Designing a nanobody against a DUF1488 domain-containing protein

A tryptophan in a loop near the start of the chain is the most distinctive residue of this site, which also spans strands and a helical surface. The target is a DUF1488 domain-containing protein from an unclassified Tardiphaga, possibly just one domain of it, and the binder is a 114-residue nanobody.

Target sequence: MWKWTIKFDKAFEIPTYRVKANGLIVGTIRKLGTEWSWEVAFPGQTMPDECRGTRPTRDECQEAIRETVQALTKGMSRDEAIGMIVSGIYLT

Starting nanobody: QVQLVESGGGLVQVGGSLRLSCVVSGSFFSAGEVGWYRQAPGKRREMVADIDSIGLKDYAGSVKGRFTISRDNAKKTSYLQMNNVKPEDTGVYYCRLDILDEYWGQGTQVTVSS

The predicted pose of the binder on its target:
């Protein structure tokens, strides 16, 4: 099972957090006023609307990213999942 | 098929400087987190520094302000610049690449002498 962690990105004015599956950054959380935005994005790929959204809390955004990445990688080996996430190739 | 090779270790005088390199062969270096760890005889391997794929760095308190981690994705290489070294910096230094799996080099010895 992947180990899910979150890391504060101090480079940004608005509070920004990177969500990691082990050492691989797979998503981003930002505070937008009273809500939190979340996004899963793979390089070179136009992601469907289900890969982003908002939630009332940061923890809920982390859960949304985890569920989204798990859904996108369902049935893949670890090597296949790495290839999809890193290479930006998305096969429907 | 990912291989990590550390180099640049050796003997260094207290207060001196040394730069370690970690060359990574194989795919996906740019997406992974790179870390440097060290192990002195009879002690556990401990984190020294890490740098993620977007350049965010973290350091052990004992080396902050003296050591600098960096990476060059084009060369698939990470560097650990060690300045103002102390006797307690003596040990074997290991490079780690973490993606969805964890990969380690075989280590390079650093010995700080008075």
């Amino acid at each position: 099972m992947w180990k899910w962690t979150i890391k504060f990105d101090k480079a940004f004015e608005i509070p920004t957090y990177r969500v990691k599956a082990n050492g691989l950054i797979v998503g981003t959380i930002r505070k937008l006023g009273t809500e939190w935005s979340w996004e899963v994005a793979f390089p070179g790929q136009t992601m469907p609307d289900e890969c982003r959204g908002t939630r009332p809390t940061r923890d809920e955004c982390q859960e949304a990213i985890r569920e989204t990445v798990q859904a996108l990688t369902k049935g893949m080996s670890r090597d296949e999942a790495i290839g999809m996430i890193v290479s930006g190739i998305y096969l429907t | 098929q990912v291989q990590l090779v550390e180099s640049g270790g050796g003997l260094v005088q207290v207060g001196g400087s040394l730069r370690l390199s970690c060359v990574v062969s194989g795919s996906f270096f740019s997406a992974g987190e790179v870390g440097w760890y060290r192990q002195a005889p009879g002690k556990r391997r401990e984190m020294v520094a890490d740098i993620d794929s977007i350049g965010l760095k973290d350091y052990a308190g004992s080396v902050k302000g003296r050591f600098t981690i960096s990476r060059d994705n084009a060369k698939k290489t990470s560097y650990l610049q060690m300045n103002n070294v102390k006797p307690e910096d003596t040990g074997v230094y290991y490079c780690r690449l973490d993606i969805l799996d964890e990969y380690w080099g075989q280590g390079t010895q650093v010995t700080v002498s008075s």

Every structure and outcome here is computed, and no affinity has been measured. Residues are numbered sequentially along each chain, not by an antibody scheme. Mutations are always in the binder, whose binding loops are CDR1, CDR2 and CDR3. The starting design, which the prediction cannot place reliably on the target, is the first reference.

1. Is L100W, in CDR3, likely to harm binding? Prediction: No, it is likely beneficial. The complex now takes a defined shape, with W100 lying against target W2, N22, R78, A81 and I82 and forming a backbone-to-backbone hydrogen bond with N22. The broad indole ring probably anchors the loop better than leucine does. L100W is carried forward.

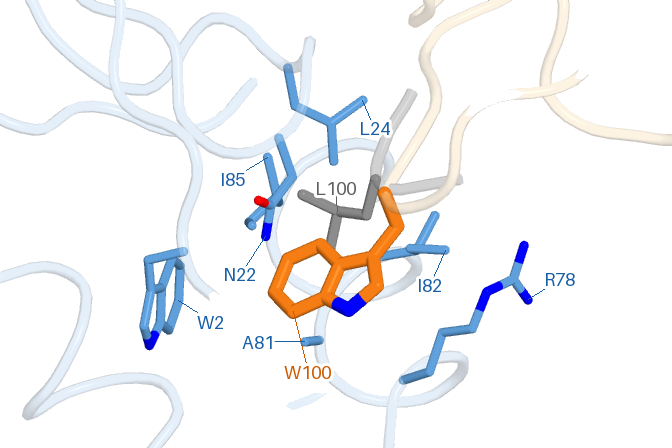
L100W beside target W2, N22, R78 and I82, with the old side chain gray, the new one orange and target residues blue, as in all close-ups. These views use one predicted model apiece and draw its polar contacts as dashes; only those that persist from model to model count as bonds in the text.

2. What is the expected outcome of F28Y, in CDR1, relative to the best design so far? Prediction: Binding is likely improved. Both rings rest on I82 and V86 of the target helix, a hydrophobic surface suited to an aromatic side chain. The added hydroxyl shows no new partner, so the contacts do not explain the gain. F28Y is kept.

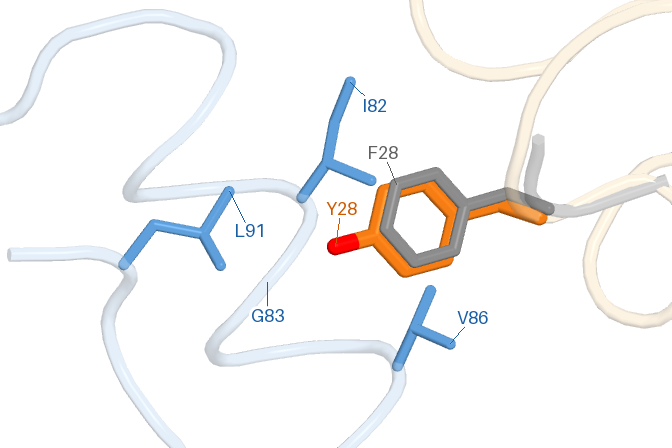
F28Y with target I82, G83, V86 and L91.

3. How does I99D, in CDR3, compare with the best design so far? Prediction: It probably underperforms. I99 sits against target L24, whereas aspartate only grazes N22, L24 and R78. Binder W100 picks up target L24 and I85, but this apparently does not make up for trading a hydrophobic contact for a charge. I99 stays.

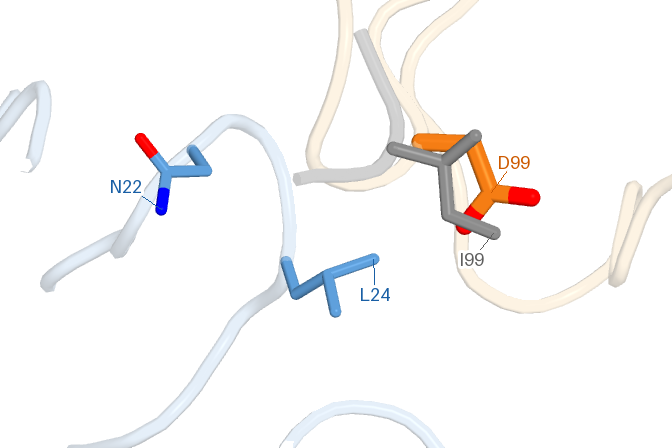
I99D with target N22 and L24.

4. Is E33D, in CDR1, likely to harm binding? Prediction: Yes, it is likely harmful. E33 forms a salt bridge with target K20, and D33 keeps that bridge while also pressing against the lysine. No lost contact accounts for the decline, though the shorter side chain may pair with poorer geometry. E33 stays.

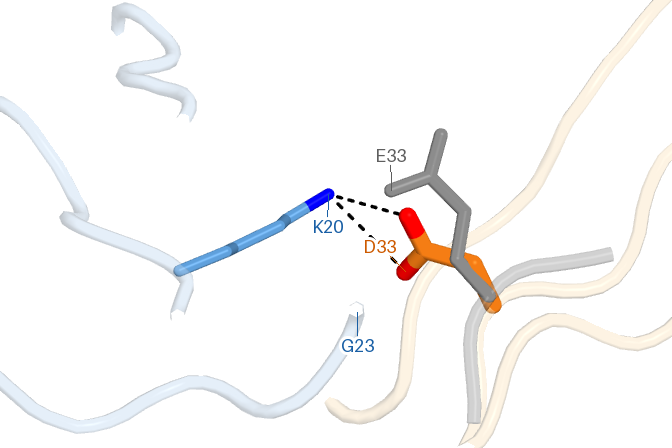
E33D with target K20 and G23.

5. What outcome is expected for L56P, in CDR2? Prediction: Binding is likely much impaired. L56 touches target K7, D9 and R18, and its backbone hydrogen-bonds to K7. With proline, no reliable complex emerges. Proline restricts the backbone and lacks an amide hydrogen, so it may disrupt that bond as well as removing leucine's contacts. L56 stays.

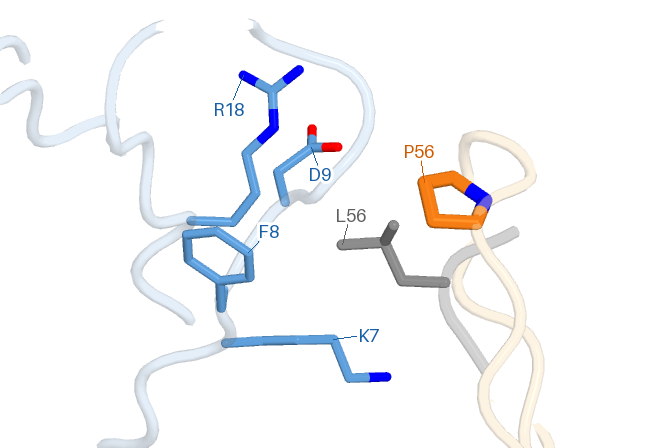
L56P with target K7, F8, D9 and R18.

6. How does I54L/D98A/I99D/W100G, spanning CDR2 and CDR3, compare with the best design so far? Prediction: It probably outperforms it. L54 lies on target R18 and I25 as isoleucine did, and position 98 still just brushes N22 and G23. D99 gives up the firm contact with target L24. G100 loses all the indole packing, but keeps the backbone pairing with N22 and adds hydrogen bonds from its backbone to target N22 and R78. Elsewhere, binder Y28 gains target Y90 and binder D52 gains target I25, while binder Y103 loses its hydrogen bond to R78 and binder D101 comes near the like-charged target D79. The loop may be settling differently, but no single mutation can take the credit, and I99D alone was unfavorable in trial 3. All four are carried forward.

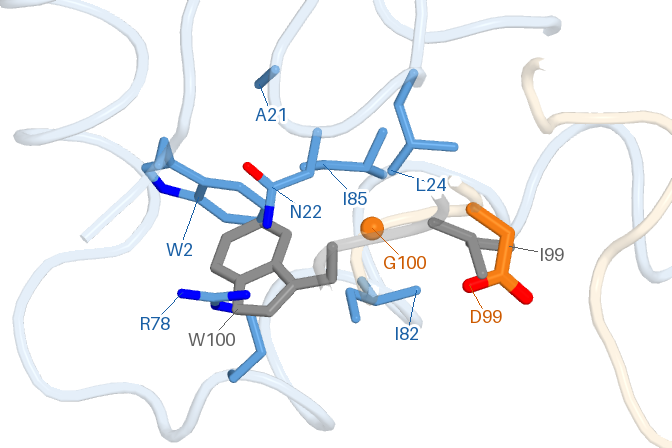
W100G and I99D with target W2, N22, L24, R78 and I82.

7. Is D58K, in CDR2, likely to harm binding? Prediction: Yes, probably severely. D58 rests against target K7 and forms a salt bridge with it, and the lysine variant cannot be placed with confidence. Reversing the charge presumably turns attraction into repulsion. D58 stays.

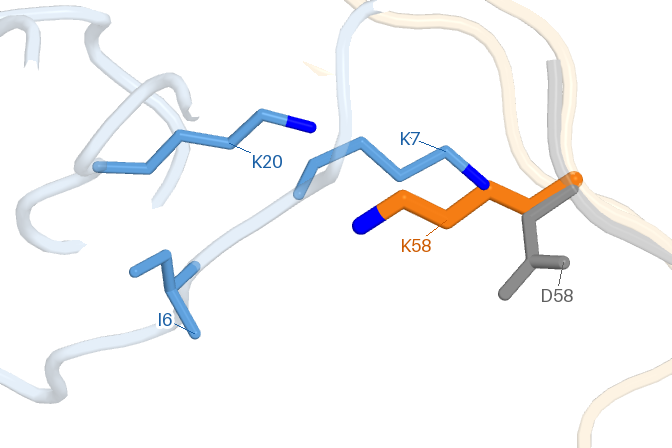
D58K laid onto the earlier design's pose, with target I6, K7 and K20.

8. What outcome is expected for E33S, in CDR1? Prediction: Binding is likely much impaired. Serine preserves the contact with target G23 and adds a hydrogen bond to its backbone, but the salt bridge with K20 is gone. A neutral hydrogen bond seems a poor substitute for this charge pair. E33 stays.

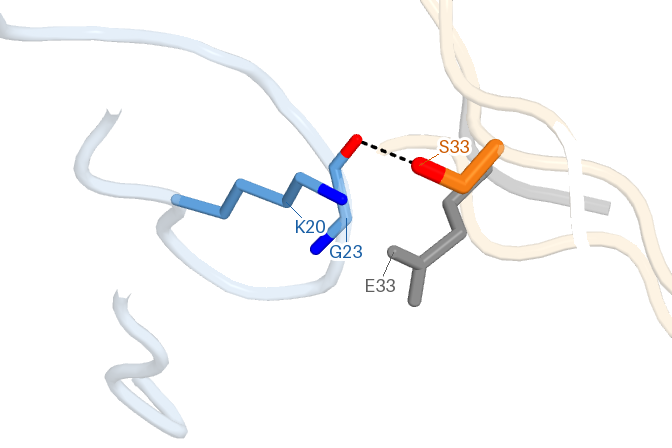
E33S with target K20 and G23.

9. How does G32K, in CDR1, compare with the best design so far? Prediction: It probably underperforms by a wide margin. G32 only skims target G23, yet lysine here leaves the complex unresolved. There may be no room for a long side chain, the loop may need glycine's flexibility, or the charge may be unwelcome near target K20. G32 stays.

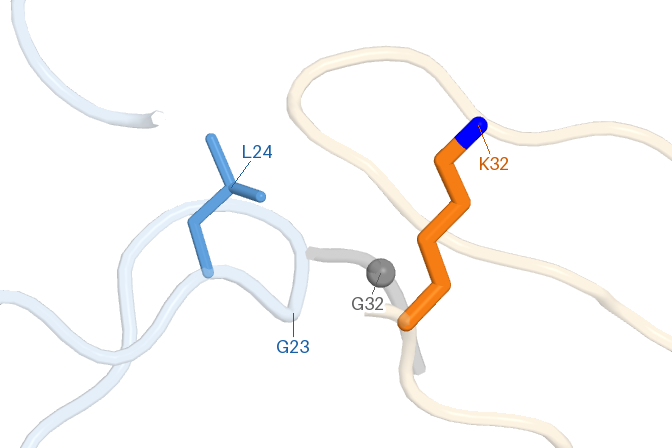
G32K with target G23 and L24.

10. Is D99K, in CDR3, likely to harm binding? Prediction: Yes, it is likely harmful. Both side chains make only glancing contact with target N22, L24 and I82, so local contacts do not explain the result. The effect may be indirect, since binder Y28 loses target I82 and Y90 and gains S87. D99 stays.

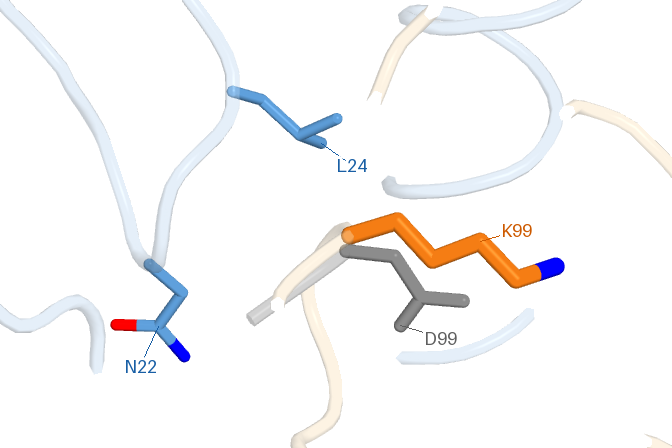
D99K with target N22 and L24.

11. What outcome is expected for S53G/A98D/D99V/G100L, in CDR2 and CDR3? Prediction: Binding is likely much impaired, and no dependable binding mode remains. S53 lies at the fringe of target I25, and A98 and D99 only lightly touch the region around target N22. G100 has the firmest contacts, through backbone hydrogen bonds to N22 and R78. Disturbing those is a plausible cause, but the four changes cannot be separated. None is kept.

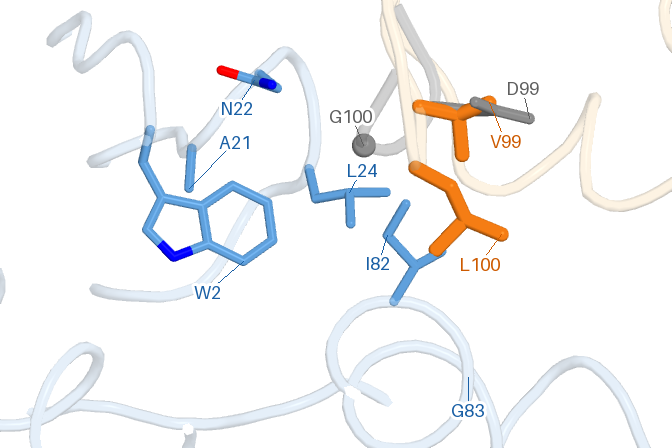
G100L and D99V laid onto the earlier design's pose, with target W2, N22, L24 and I82.

12. How does L56Y/D58S/A98G/G100S, also in CDR2 and CDR3, compare with the best design so far? Prediction: It probably falls far short, with no trustworthy placement on the target. The set replaces the leucine lying on target K7 and D9, removes the acid paired with K7, trims the lightly engaged A98 and adds a side chain beside target N22 and R78. Any of these could contribute. None is kept.

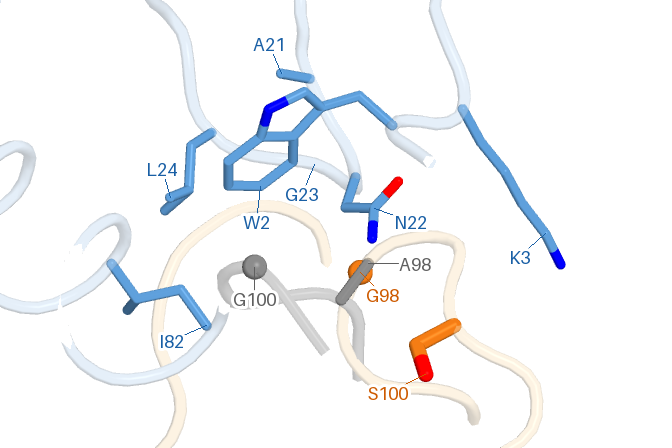
G100S and A98G laid onto the earlier design's pose, with target W2, N22, G23 and L24.

13. Is G100R, in CDR3, likely to harm binding? Prediction: Yes, probably severely. The glycine backbone bonds to target N22 and R78, whereas the arginine variant has no well-defined complex. A long side chain may not fit the loop as it now lies, and positive charge near R78 could add to the cost. G100 stays.

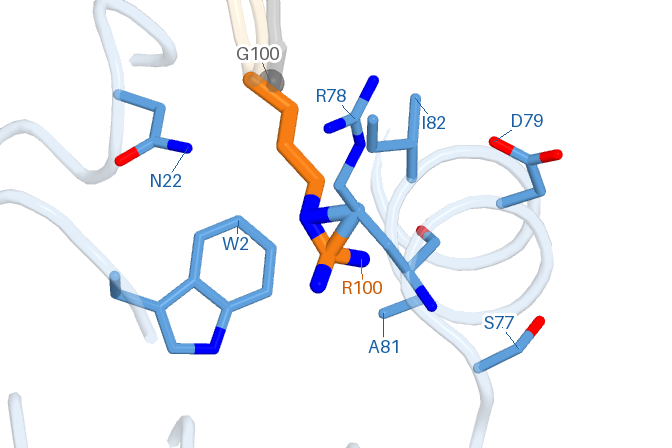
G100R with target W2, N22, R78, D79 and I82.

14. What outcome is expected for E33I, in CDR1? Prediction: Binding is likely much impaired. Isoleucine cannot replace glutamate's salt bridge to target K20, and the predicted arrangement becomes unreliable. Together with the aspartate and serine variants, this suggests that charge matters most here, with side-chain length also counting. E33 stays.

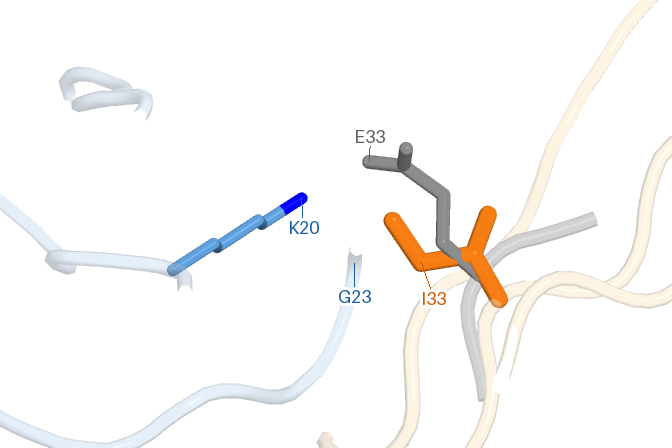
E33I with target K20 and G23.

15. How does G100Y, in CDR3, compare with the best design so far? Prediction: It probably underperforms badly. In place of glycine's backbone bonds to target N22 and R78, there is no interface that can be read with confidence. Size alone is an incomplete explanation, since tryptophan helped here in trial 1. What suits position 100 may depend on its neighbors, which changed in trial 6. G100 stays.

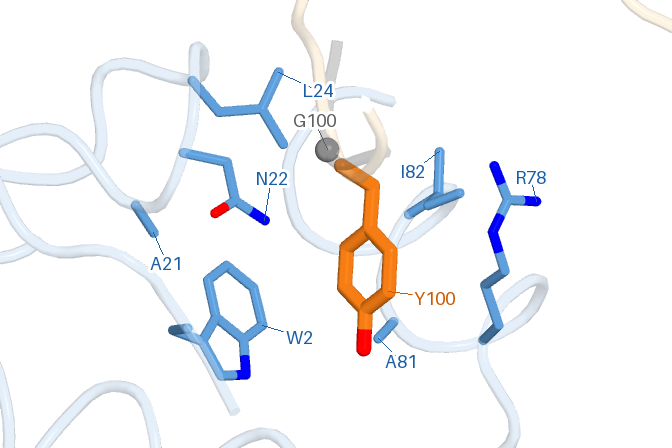
G100Y with target W2, N22, L24, R78 and I82.

16. Is A31M, in CDR1, likely to harm binding? Prediction: No, it is likely neutral. Alanine touches target V86, and methionine retains this while reaching P43 and I89. The position has room, but the extra contact brings no clear benefit, perhaps because ordering a flexible side chain has its own cost. A31 stays.

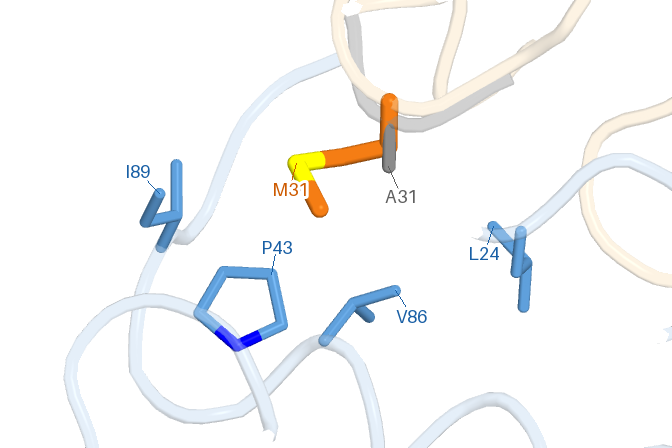
A31M with target L24, P43, V86 and I89.

17. What outcome is expected for D101Q, in CDR3? Prediction: Binding is likely improved. D101 forms a salt bridge with target R78 but also sits close to the acidic D79. Neutral glutamine instead hydrogen-bonds to D79 and leans on target I82. Relief of repulsion and these new contacts apparently outweigh losing the salt bridge and a hydrogen bond from the binder's G100 backbone to N22. D101Q is carried forward.

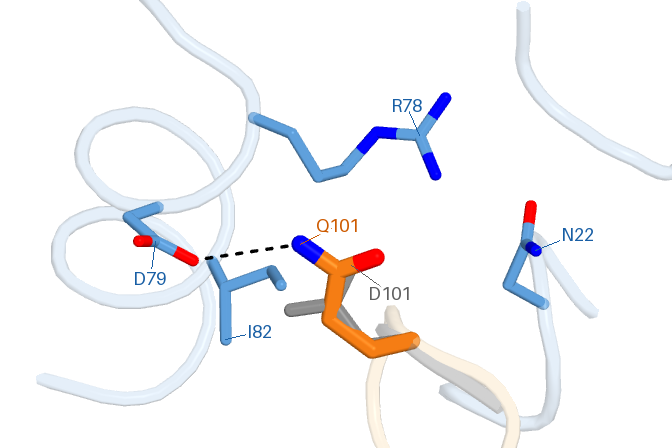
D101Q with target N22, R78, D79 and I82.

18. How does S30K, in CDR1, compare with the best design so far? Prediction: It probably outperforms it. Serine has no consistent partner, while lysine lies along target I89 and Y90 and hydrogen-bonds to the I89 backbone. The backbones of binder K30 and F29 also gain hydrogen bonds to Y90. No salt bridge appears, so lysine's reach and hydrogen bonding are the likelier reasons. S30K is kept.

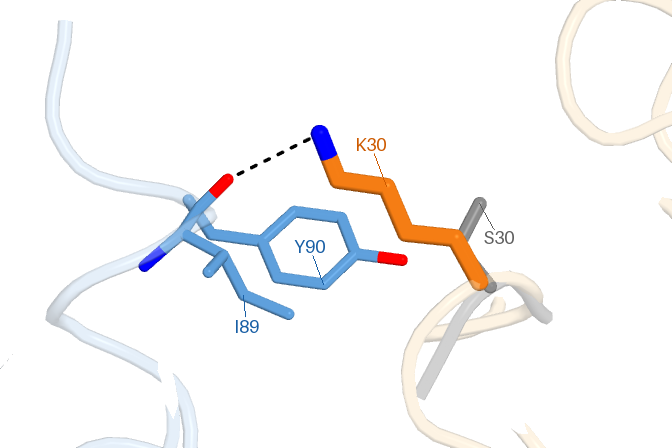
S30K with target I89 and Y90.

19. Is D52N, in CDR2, likely to harm binding? Prediction: Yes, probably severely. D52 nestles against target K20 and I25 and forms a salt bridge with K20. Asparagine is nearly the same shape, yet the complex can no longer be modelled convincingly, which points to the negative charge as the key feature. D52 stays.

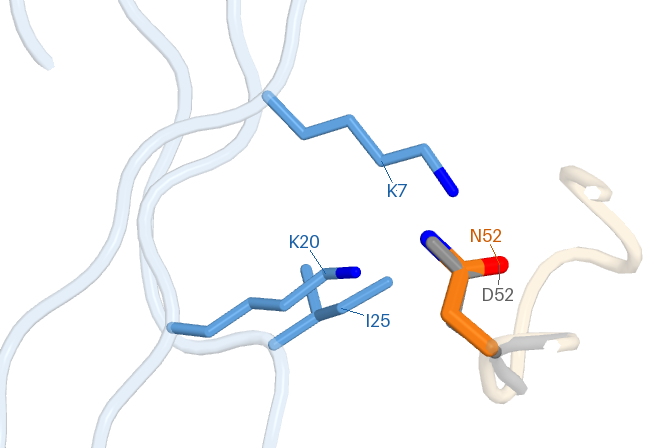
D52N laid onto the earlier design's pose, with target K7, K20 and I25.

The best design overall comes from trial 18 and carries F28Y/S30K/I54L/D98A/I99D/L100G/D101Q. It is predicted to bind far better than the start, with a confidently modelled interface.

Final nanobody: QVQLVESGGGLVQVGGSLRLSCVVSGSYFKAGEVGWYRQAPGKRREMVADIDSLGLKDYAGSVKGRFTISRDNAKKTSYLQMNNVKPEDTGVYYCRLADGQEYWGQGTQVTVSS

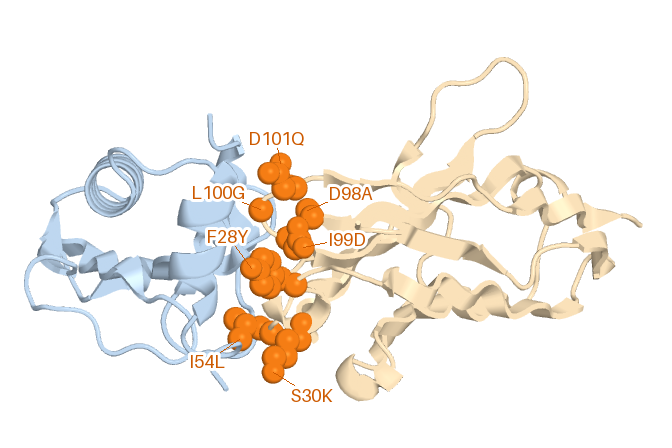
The whole final complex, with the target pale blue, the binder pale orange and side chains that differ from the start as orange spheres.

The predictions favor acidic binder residues facing the target's strand lysines. Binder E33 and D52 both pair with target K20, with glutamate preferred at 33. Target K7 pairs with binder D50 in the final model, although D50 was never varied, and the earlier bridge from binder D58 argues for keeping that acid too. Binder L54 and L56 supply nonpolar contact nearby, and the backbone at 56 hydrogen-bonds to K7.

On the target's helix and following loop, the predictions favor tyrosine at binder position 28 against I82, V86 and Y90, and lysine at 30 reaching I89 and Y90. Alanine is enough at 31. In the final CDR3, they favor glycine at 100, whose backbone bonds to target N22 and R78, and neutral glutamine at 101 beside target D79.

They disfavor removing or reversing the acids at binder positions 33, 52 and 58, proline at 56, lysine at 32 or 99, and arginine or tyrosine in place of G100. Preferences at 99 and 100 appear to depend on the surrounding sequence, so these positions are best judged together with their neighbors.